The target was a T9SS type A sorting domain-containing protein from Ignavibacterium, and the sequence used may represent a single domain of it.

Target sequence: YKLEQNYPNPFNPTTVISWQSPKGSHQTLKVYDILGNEVATLVDEYKESGRYKVEFDASKLASGVYIYRFSAGNYVDVKKMIVVK

The binder, a nanobody of 118 residues, started as: EVQLVESGGGLVQPGGSLTLSCAASGSDFSIMVAAWYRQAPGKKRELVAGITSEGEITYADSVKGRFTISRDNAKNSVYLQMNSLRAEDTAVYYCAVNENFETFKQHWGQGTLVTVSS

Folding the sequences together gives this model.
């Protein structure tokens, strides 16, 4: 498993989040504000092994630091992204 | 058992300045995210500013350029410098911390009232 840094970063208003999954599992990718309140769910489903990406649109979010959290089985990783408006 | 004690609220005229302070106790503040929220009467609580343990900062668009968040880990404190205050900044301001992004365990202060009025 590998969660990648989003690109572009900083971004306005869209970015792409990419990850790699070595086997099929139920996968989640959720976005949180700086205090940990959930603001979006981008992925919440079973996915096969592979390399994936998803576009995230932050047009309705304030500028600042946000957290995206990927989970699959026992794997969890978090990264920061910066919305600039 | 993190405790947050807020201070610095009060009455101020439009265009004025206030500094809010929040002292944390009961855990290692240096590894936490700290933030200020506010809630005006009849409105939802909104993020004002946040600062990560590495010093990365977020501001609400409505306060950017007027408010400055800072932290002093030696004093277990987070500050909000509020300049060019407006009537719409009138609210109860809350200090909050998040212990880590894996558990999202949050702690909140009791709030301090800021009133901006002539």
């Amino acid at each position: 498993y590998k969660l990648e840094q989003n690109y572009p970063n900083p971004f306005n208003p869209t970015t792409v989040i990419s990850w790699q999954s070595p086997k099929g599992s139920h996968q989640t990718l959720k976005v949180y504000d700086i205090l940990g309140n959930e603001v979006a769910t981008l992925v919440d489903e079973y996915k096969e092994s592979g390399r994936y990406k998803v576009e995230f649109d932050a047009s309705k979010l304030a500028s600042g630091v946000y957290i995206y959290r990927f989970s699959a089985g026992n794997y969890v990783d978090v990264k920061k992204m910066i919305v600039v408006k | 058992e993190v405790q947050l004690v807020e201070s610095g609220g009060g009455l101020v005229q439009p265009g004025g300045s206030l500094t809010l302070s929040c002292a944390a106790s009961g855990s290692d503040f240096s590894i936490m995210v700290a933030a200020w929220y506010r809630q005006a009467p009849g409105k939802k609580r909104e993020l004002v500013a946040g600062i990560t343990s590495e010093g990365e900062i977020t501001y609400a668009d409505s306060v950017k350029g007027r408010f400055t968040i800072s932290r002093d880990n030696a004093k277990n404190s987070v500050y909000l410098q509020m300049n060019s205050l407006r009537a719409e900044d009138t609210a109860v301001y809350y200090c909050a911390v998040n212990e880590n992004f894996e558990t999202f365990k949050q702690h909140w202060g009791q709030g301090t009232l800021v009133t901006v009025s002539s």

The site on the target combined strand residues (Tyr32, Gly64, Val65, Ile67, Arg69, Val78, Lys80 and Ile82) with loop residues (Ile34, Leu35, Gly36, Asn37 and Ser63). Numbering here runs sequentially along each chain and follows no antibody scheme. All structures and outcomes were computed predictions, untested by experiment. Each trial mutated the working design, the best one so far, beginning with a nanobody that could not be placed on the target with confidence.

In the first trial, changing phenylalanine 101 to tyrosine in the binder's CDR3 left the ranking about the same. The added hydroxyl did not produce a reliable binding mode, and the mutation was not kept.

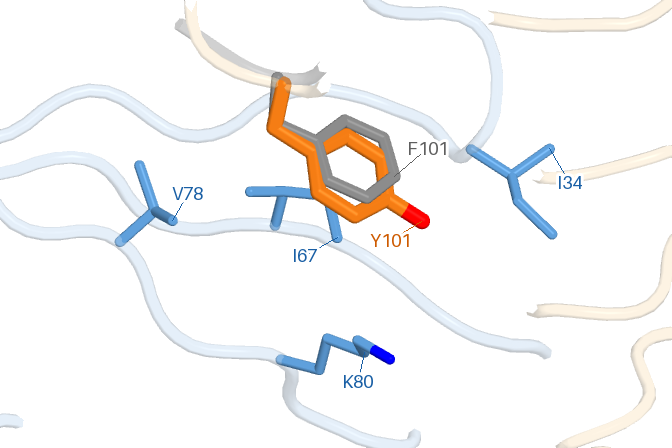
Phenylalanine 101 to tyrosine, with the old side chain in gray, the new one in orange, and target Ile34, Ile67, Val78 and Lys80 in blue. These views use one predicted model apiece and draw its polar contacts as dashes; the text goes by what most predictions agree on, which may be fewer bonds.

Mutating glycine 50 to alanine in CDR2 was predicted to diminish binding. A methyl group takes up room and restricts the backbone, but the placement was too uncertain to show whether either effect mattered.

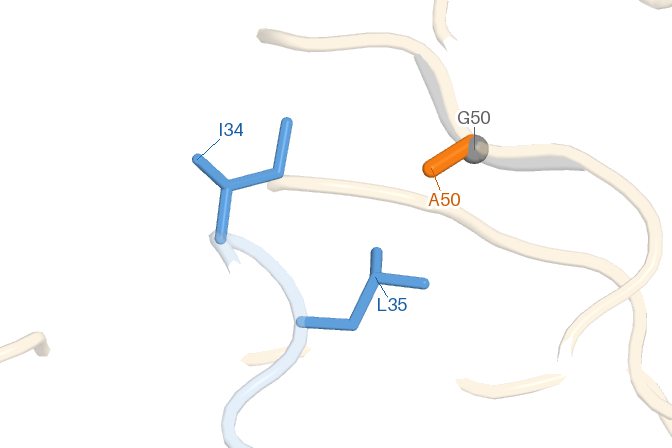
Glycine 50 to alanine near target Ile34 and Leu35, with the old binder laid onto the new pose.

At the same position, glycine 50 to methionine also ranked worse. The long, flexible side chain left the pose unresolved, so no contact explained the result, and glycine stayed.

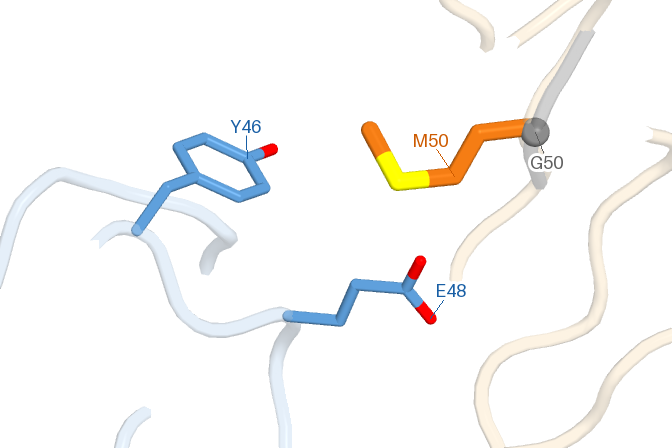
Glycine 50 to methionine near target Tyr46 and Glu48, with the old binder superposed on the new pose.

The mutation of phenylalanine 101 to glutamine made no appreciable difference to the ranking. The glutamine was modelled against target Ile67, but this contact brought no advantage, and the working design retained phenylalanine.

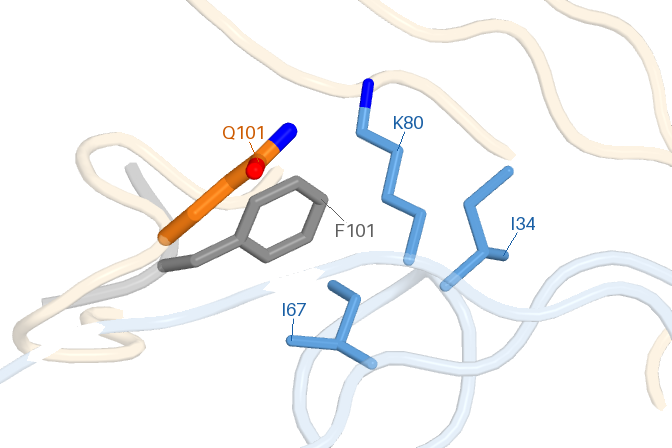
Phenylalanine 101 to glutamine, with target Ile34, Ile67 and Lys80.

Changing the binder's alanine 35 to tryptophan, in CDR1, was predicted to diminish binding. An indole may have been hard to accommodate in place of a methyl group, although there was no dependable pose to confirm this.

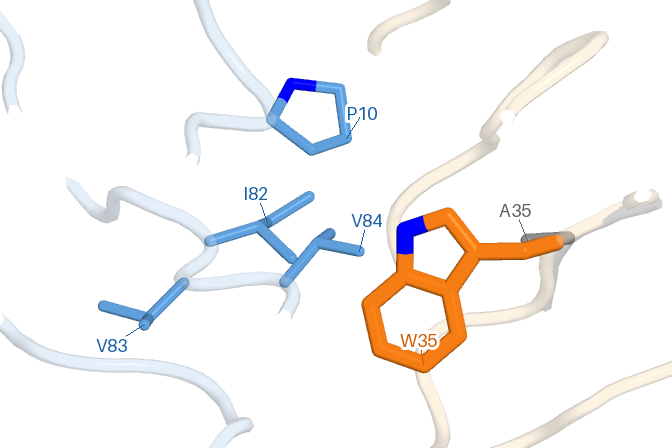
Alanine 35 to tryptophan near target Pro10, Ile82, Val83 and Val84, with the old binder laid onto the new pose.

In CDR3, glutamine 106 to arginine ranked worse. The binder's position remained uncertain with the longer, positively charged side chain, leaving the cause unknown.

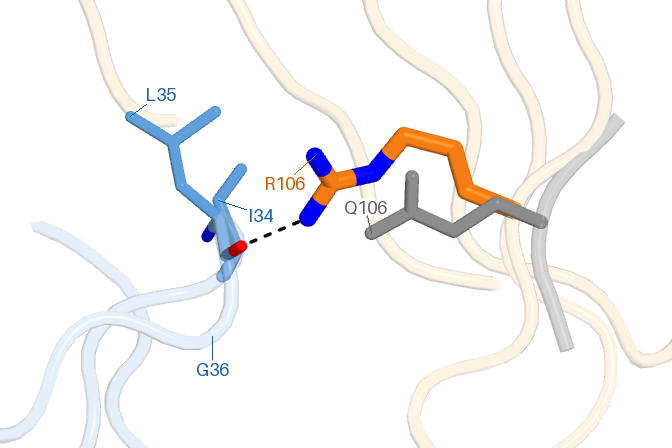
Glutamine 106 to arginine near target Ile34, Leu35 and Gly36, with the old binder superposed on the new pose.

Another CDR3 mutation, asparagine 98 to leucine, was predicted to boost binding. Where there had been no trustworthy pose, the binder's Leu98 now rested against target Leu35 and Gly36. Leucine is close to asparagine in size but has no amide to strip of water, which probably suited this nonpolar stretch of loop. The mutant became the working design.

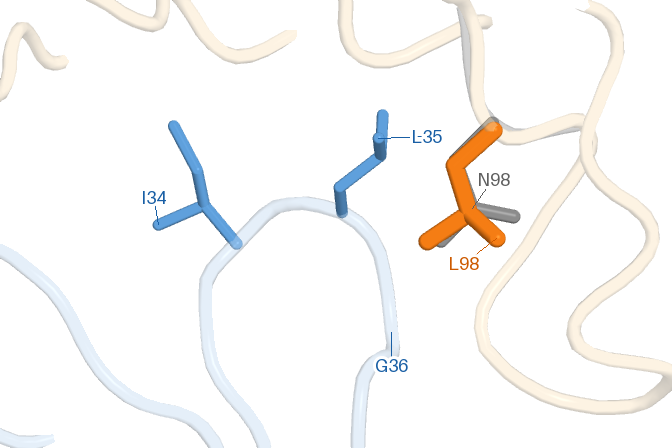
Asparagine 98 to leucine, with target Ile34, Leu35 and Gly36.

With Leu98 in place, glutamate 102 to arginine in CDR3 ranked about the same and was set aside. The glutamate had only grazed target Arg69, and the arginine made equally faint contact with target Val76, Asp77 and Val78. Tolerance of a charge reversal suggested a position at the margin of the interface.

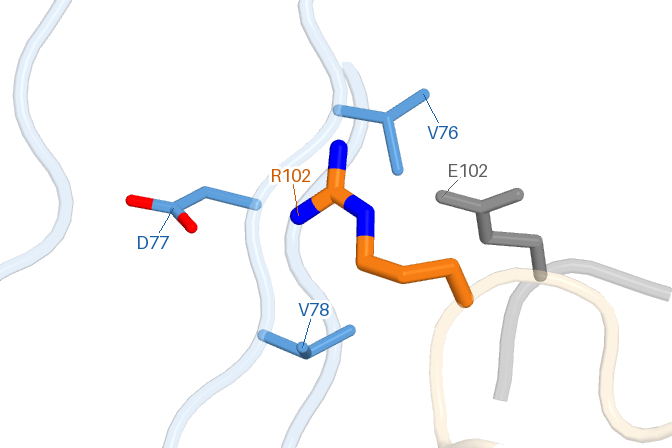
Glutamate 102 to arginine, with target Val76, Asp77 and Val78.

In CDR2, glutamate 56 to leucine ranked better and was carried forward. The glutamate had lain against target Lys80 and formed a salt bridge with it, whereas the leucine packed against target Val65. Nearby, binder Thr58 moved its hydrogen bond from the backbone of target Val65 to that of Ser63 and gained contact with Ile34, while binder Phe101 reached target Gly36. Salt bridges often yield little once the cost of shedding water is paid, so the added nonpolar contact may have outweighed the loss.

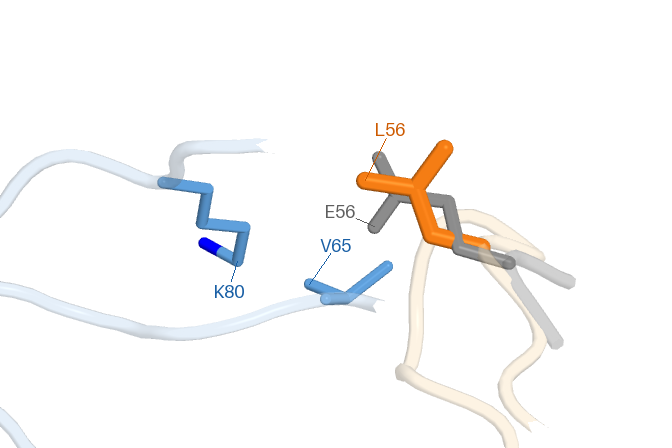
Glutamate 56 to leucine, with target Val65 and Lys80.

Tried again in this background, glutamine 106 to arginine was predicted to diminish binding. The glutamine had packed against target Leu35 and hydrogen-bonded both to its backbone and to Asn37. With arginine, the binder could no longer be placed reliably, suggesting that the shorter, neutral amide fitted this loop more readily.

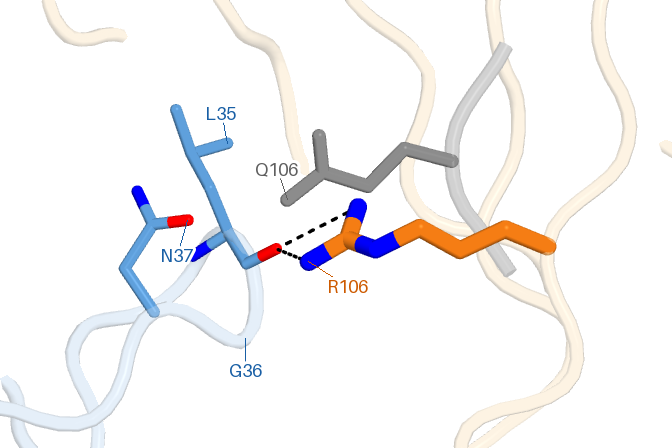
Glutamine 106 to arginine, with target Leu35, Gly36 and Asn37.

Changing threonine 52 to isoleucine in CDR2 gave a design that ranked worse. The side chain left target Ile34 for Val65. At the same time, binder Thr58 lost its contact with target Ile34 and its bond to the Ser63 backbone, and binder Phe101 parted from target Gly36. The larger, more hydrophobic residue appeared to cost its neighbours more than it contributed.

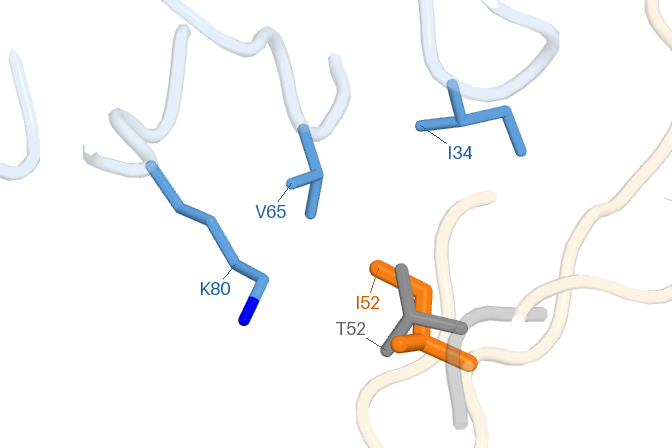
Threonine 52 to isoleucine, with target Ile34, Val65 and Lys80.

The next trial combined glycine 50 to lysine, alanine 96 to serine and phenylalanine 104 to tyrosine, and it ranked far worse. Beforehand, binder Gly50 had just brushed target Ile34. In CDR3, Ala96 had met target Leu35, and Phe104 had lain across target Tyr32, Gly36 and Arg69. Afterwards no reliable pose remained. Each mutation brought a polar or charged group to a largely nonpolar surface, a plausible cause, but none could be blamed individually.

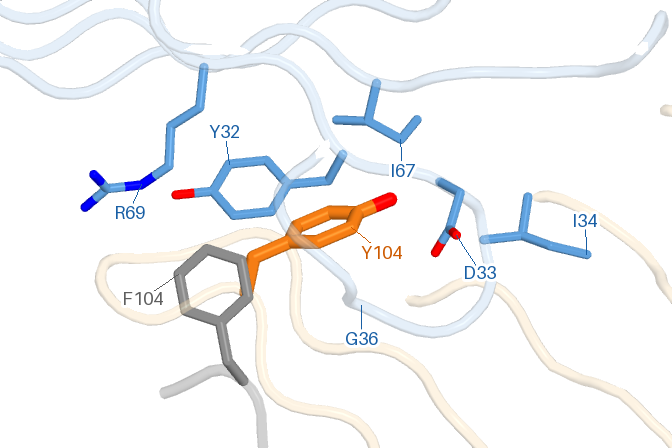
Phenylalanine 104 to tyrosine, with target Tyr32, Asp33, Ile34, Gly36, Ile67 and Arg69.

Mutating tyrosine 59 to arginine in CDR2 left predicted binding essentially unchanged. Both side chains made only glancing contact with target Ser63, which probably explained the indifference. Tyrosine was retained.

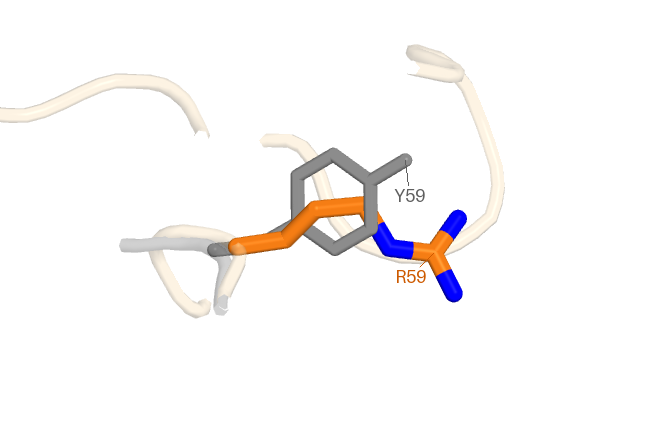
Tyrosine 59 to arginine, with no target residue near enough to be drawn.

Made together, threonine 58 to serine, phenylalanine 101 to tyrosine and phenylalanine 104 to methionine were predicted to boost binding greatly, and all three entered the working design. Binder Thr58 had touched target Ile34 and Gly64 and bonded to the Ser63 backbone, whereas the serine bonded to the backbone of target Val65. Binder Tyr101 kept the phenylalanine's packing against target Ile67 and its backbone hydrogen bond to Arg69. It gave up target Gly36, but reached Val78 and Lys80 and hydrogen-bonded to that lysine. Binder Met104 held on to target Tyr32 and Gly36 while releasing Arg69, and binder Leu56 gained contact with target Lys80.

Tyrosine seemed well matched to these strands, offering a ring for their aliphatic side chains and a hydroxyl for the lysine's amine. Yet the same mutation had made no difference alone in the starting design, so the gain could be credited only to the combination.

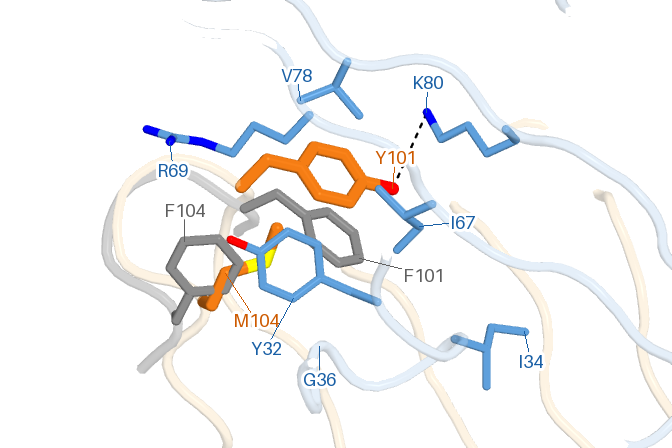
Phenylalanine 101 to tyrosine and phenylalanine 104 to methionine, with target Tyr32, Ile34, Gly36, Ile67, Arg69, Val78 and Lys80.

From this working design, tyrosine 101 to tryptophan ranked far worse. The tryptophan preserved the contacts with target Ile67, Val78 and Arg69 and added one with Ile34, but it neither packed against nor bonded to target Lys80. Binder Leu56 lost that lysine too. The broader ring apparently could not reproduce the way tyrosine engaged it.

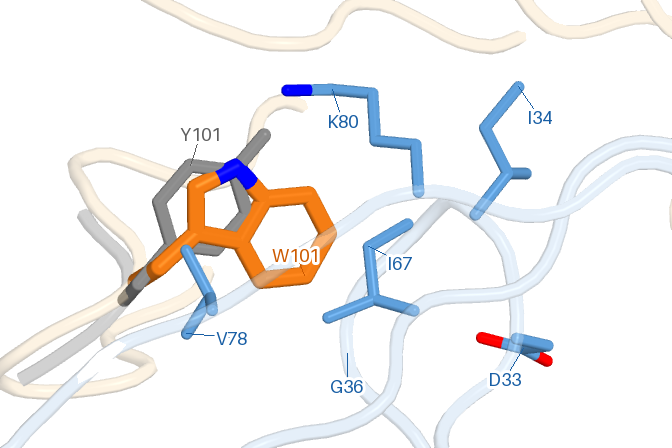
Tyrosine 101 to tryptophan, with target Asp33, Ile34, Gly36, Ile67, Val78 and Lys80.

The CDR2 mutation of isoleucine 51 to glycine was predicted to diminish binding sharply. Either residue scarcely reached target Ile34, and the changes appeared elsewhere. Binder Tyr101 exchanged its hydrogen bonds to target Arg69 and Lys80 for one to the Ile34 backbone, while binder Tyr37 gained bonds to target Asp33 and Asn37. The isoleucine probably supported the nanobody's own structure, so that removing it altered the binding surface indirectly.

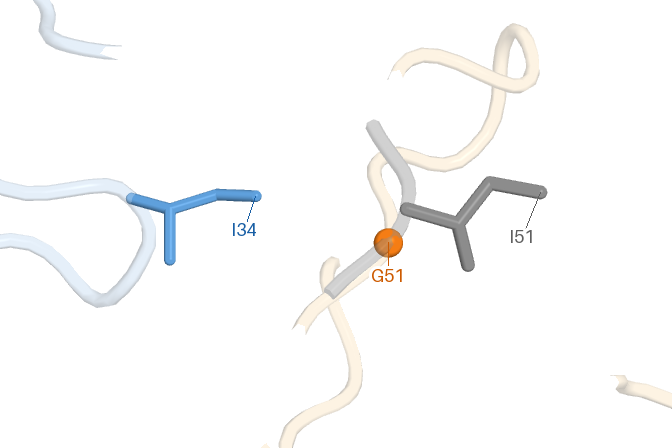
Isoleucine 51 to glycine, with target Ile34.

In CDR3, valine 97 to isoleucine ranked far worse. Contact with target Leu35 was marginal before and after. Once more binder Tyr101 traded its bonds to target Arg69 and Lys80 for one to the Ile34 backbone, and binder Tyr37 bonded to target Asp33 and Asn37. Binder Leu56 also separated from target Lys80. One extra methylene at the base of CDR3 may have been enough to disturb how the loop was presented.

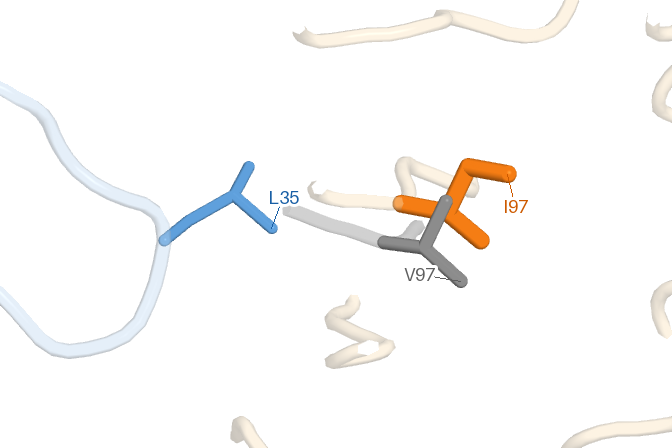
Valine 97 to isoleucine, with target Leu35.

A trial combining glutamate 54 to aspartate, serine 58 to threonine and glutamine 106 to arginine ranked worse. In CDR2, Glu54 had packed against target Lys80 and formed a salt bridge with it, but the shorter aspartate found no lasting partner. Binder Thr58 touched target Leu35 in place of the serine's bond to the Val65 backbone. Binder Arg106 bonded to target Asn37 and the backbones of Leu35 and Gly36, but lacked the glutamine's packing against Leu35.

The whole pose also shifted. Binder Val33 and Leu47 moved from target Ile34 to Leu35, binder Leu56 met target Ile34, and binder Tyr37 lost target Leu35. The three mutations could not be disentangled, although arginine at position 106 had twice been unfavourable alone.

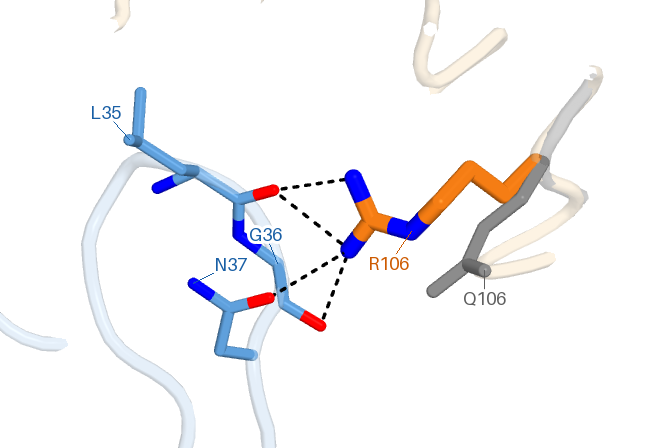
Glutamine 106 to arginine near target Leu35, Gly36 and Asn37, with the old binder laid onto the new pose.

The best design overall carried glutamate 56 to leucine, threonine 58 to serine, asparagine 98 to leucine, phenylalanine 101 to tyrosine and phenylalanine 104 to methionine. It ranked far better than the starting nanobody, and its interface was predicted with moderate confidence.

Its sequence was: EVQLVESGGGLVQPGGSLTLSCAASGSDFSIMVAAWYRQAPGKKRELVAGITSEGLISYADSVKGRFTISRDNAKNSVYLQMNSLRAEDTAVYYCAVLENYETMKQHWGQGTLVTVSS

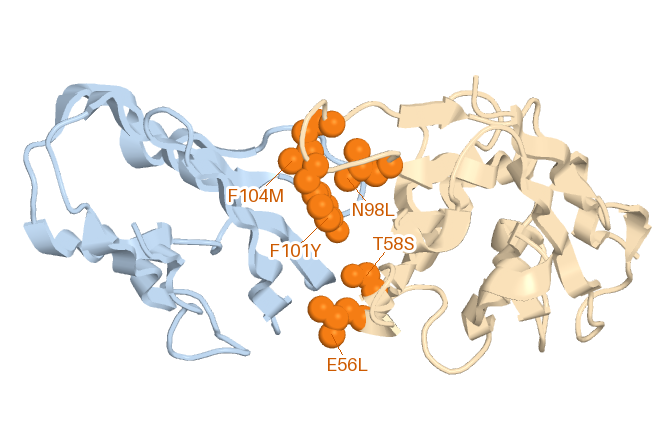
The whole final complex, with the target in pale blue, the binder in pale orange and the side chains that differ from the start as orange spheres.

The predictions favoured a binder that surrounded the target's Ile34 and Leu35 with nonpolar surface. Binder Val33, Leu47 and Thr52 met the isoleucine, while binder Tyr37, Ala96, Leu98 and Trp108 met the leucine, so the framework took part alongside the CDRs. Around this loop, the preferred binder had an aliphatic side chain at position 98 and a neutral, hydrogen-bonding amide at 106, with Met104 covering target Tyr32 and Gly36.

On the strands, the predictions favoured a leucine at binder position 56 against target Val65, and a tyrosine at 101 spanning target Ile67, Val78 and Lys80 while bonding to Arg69 and Lys80. Binder Glu54 supplied a salt bridge and Ser58 a bond to the target backbone, though neither was tested alone. The changes to avoid in the binder were any of the side chains tried in place of Gly50, tryptophan at 35 or 101, isoleucine at 52 and arginine at 106. Its Ile51 and Val97 were also best left alone: although they hardly touched the target, they appeared to hold the contacting residues in position.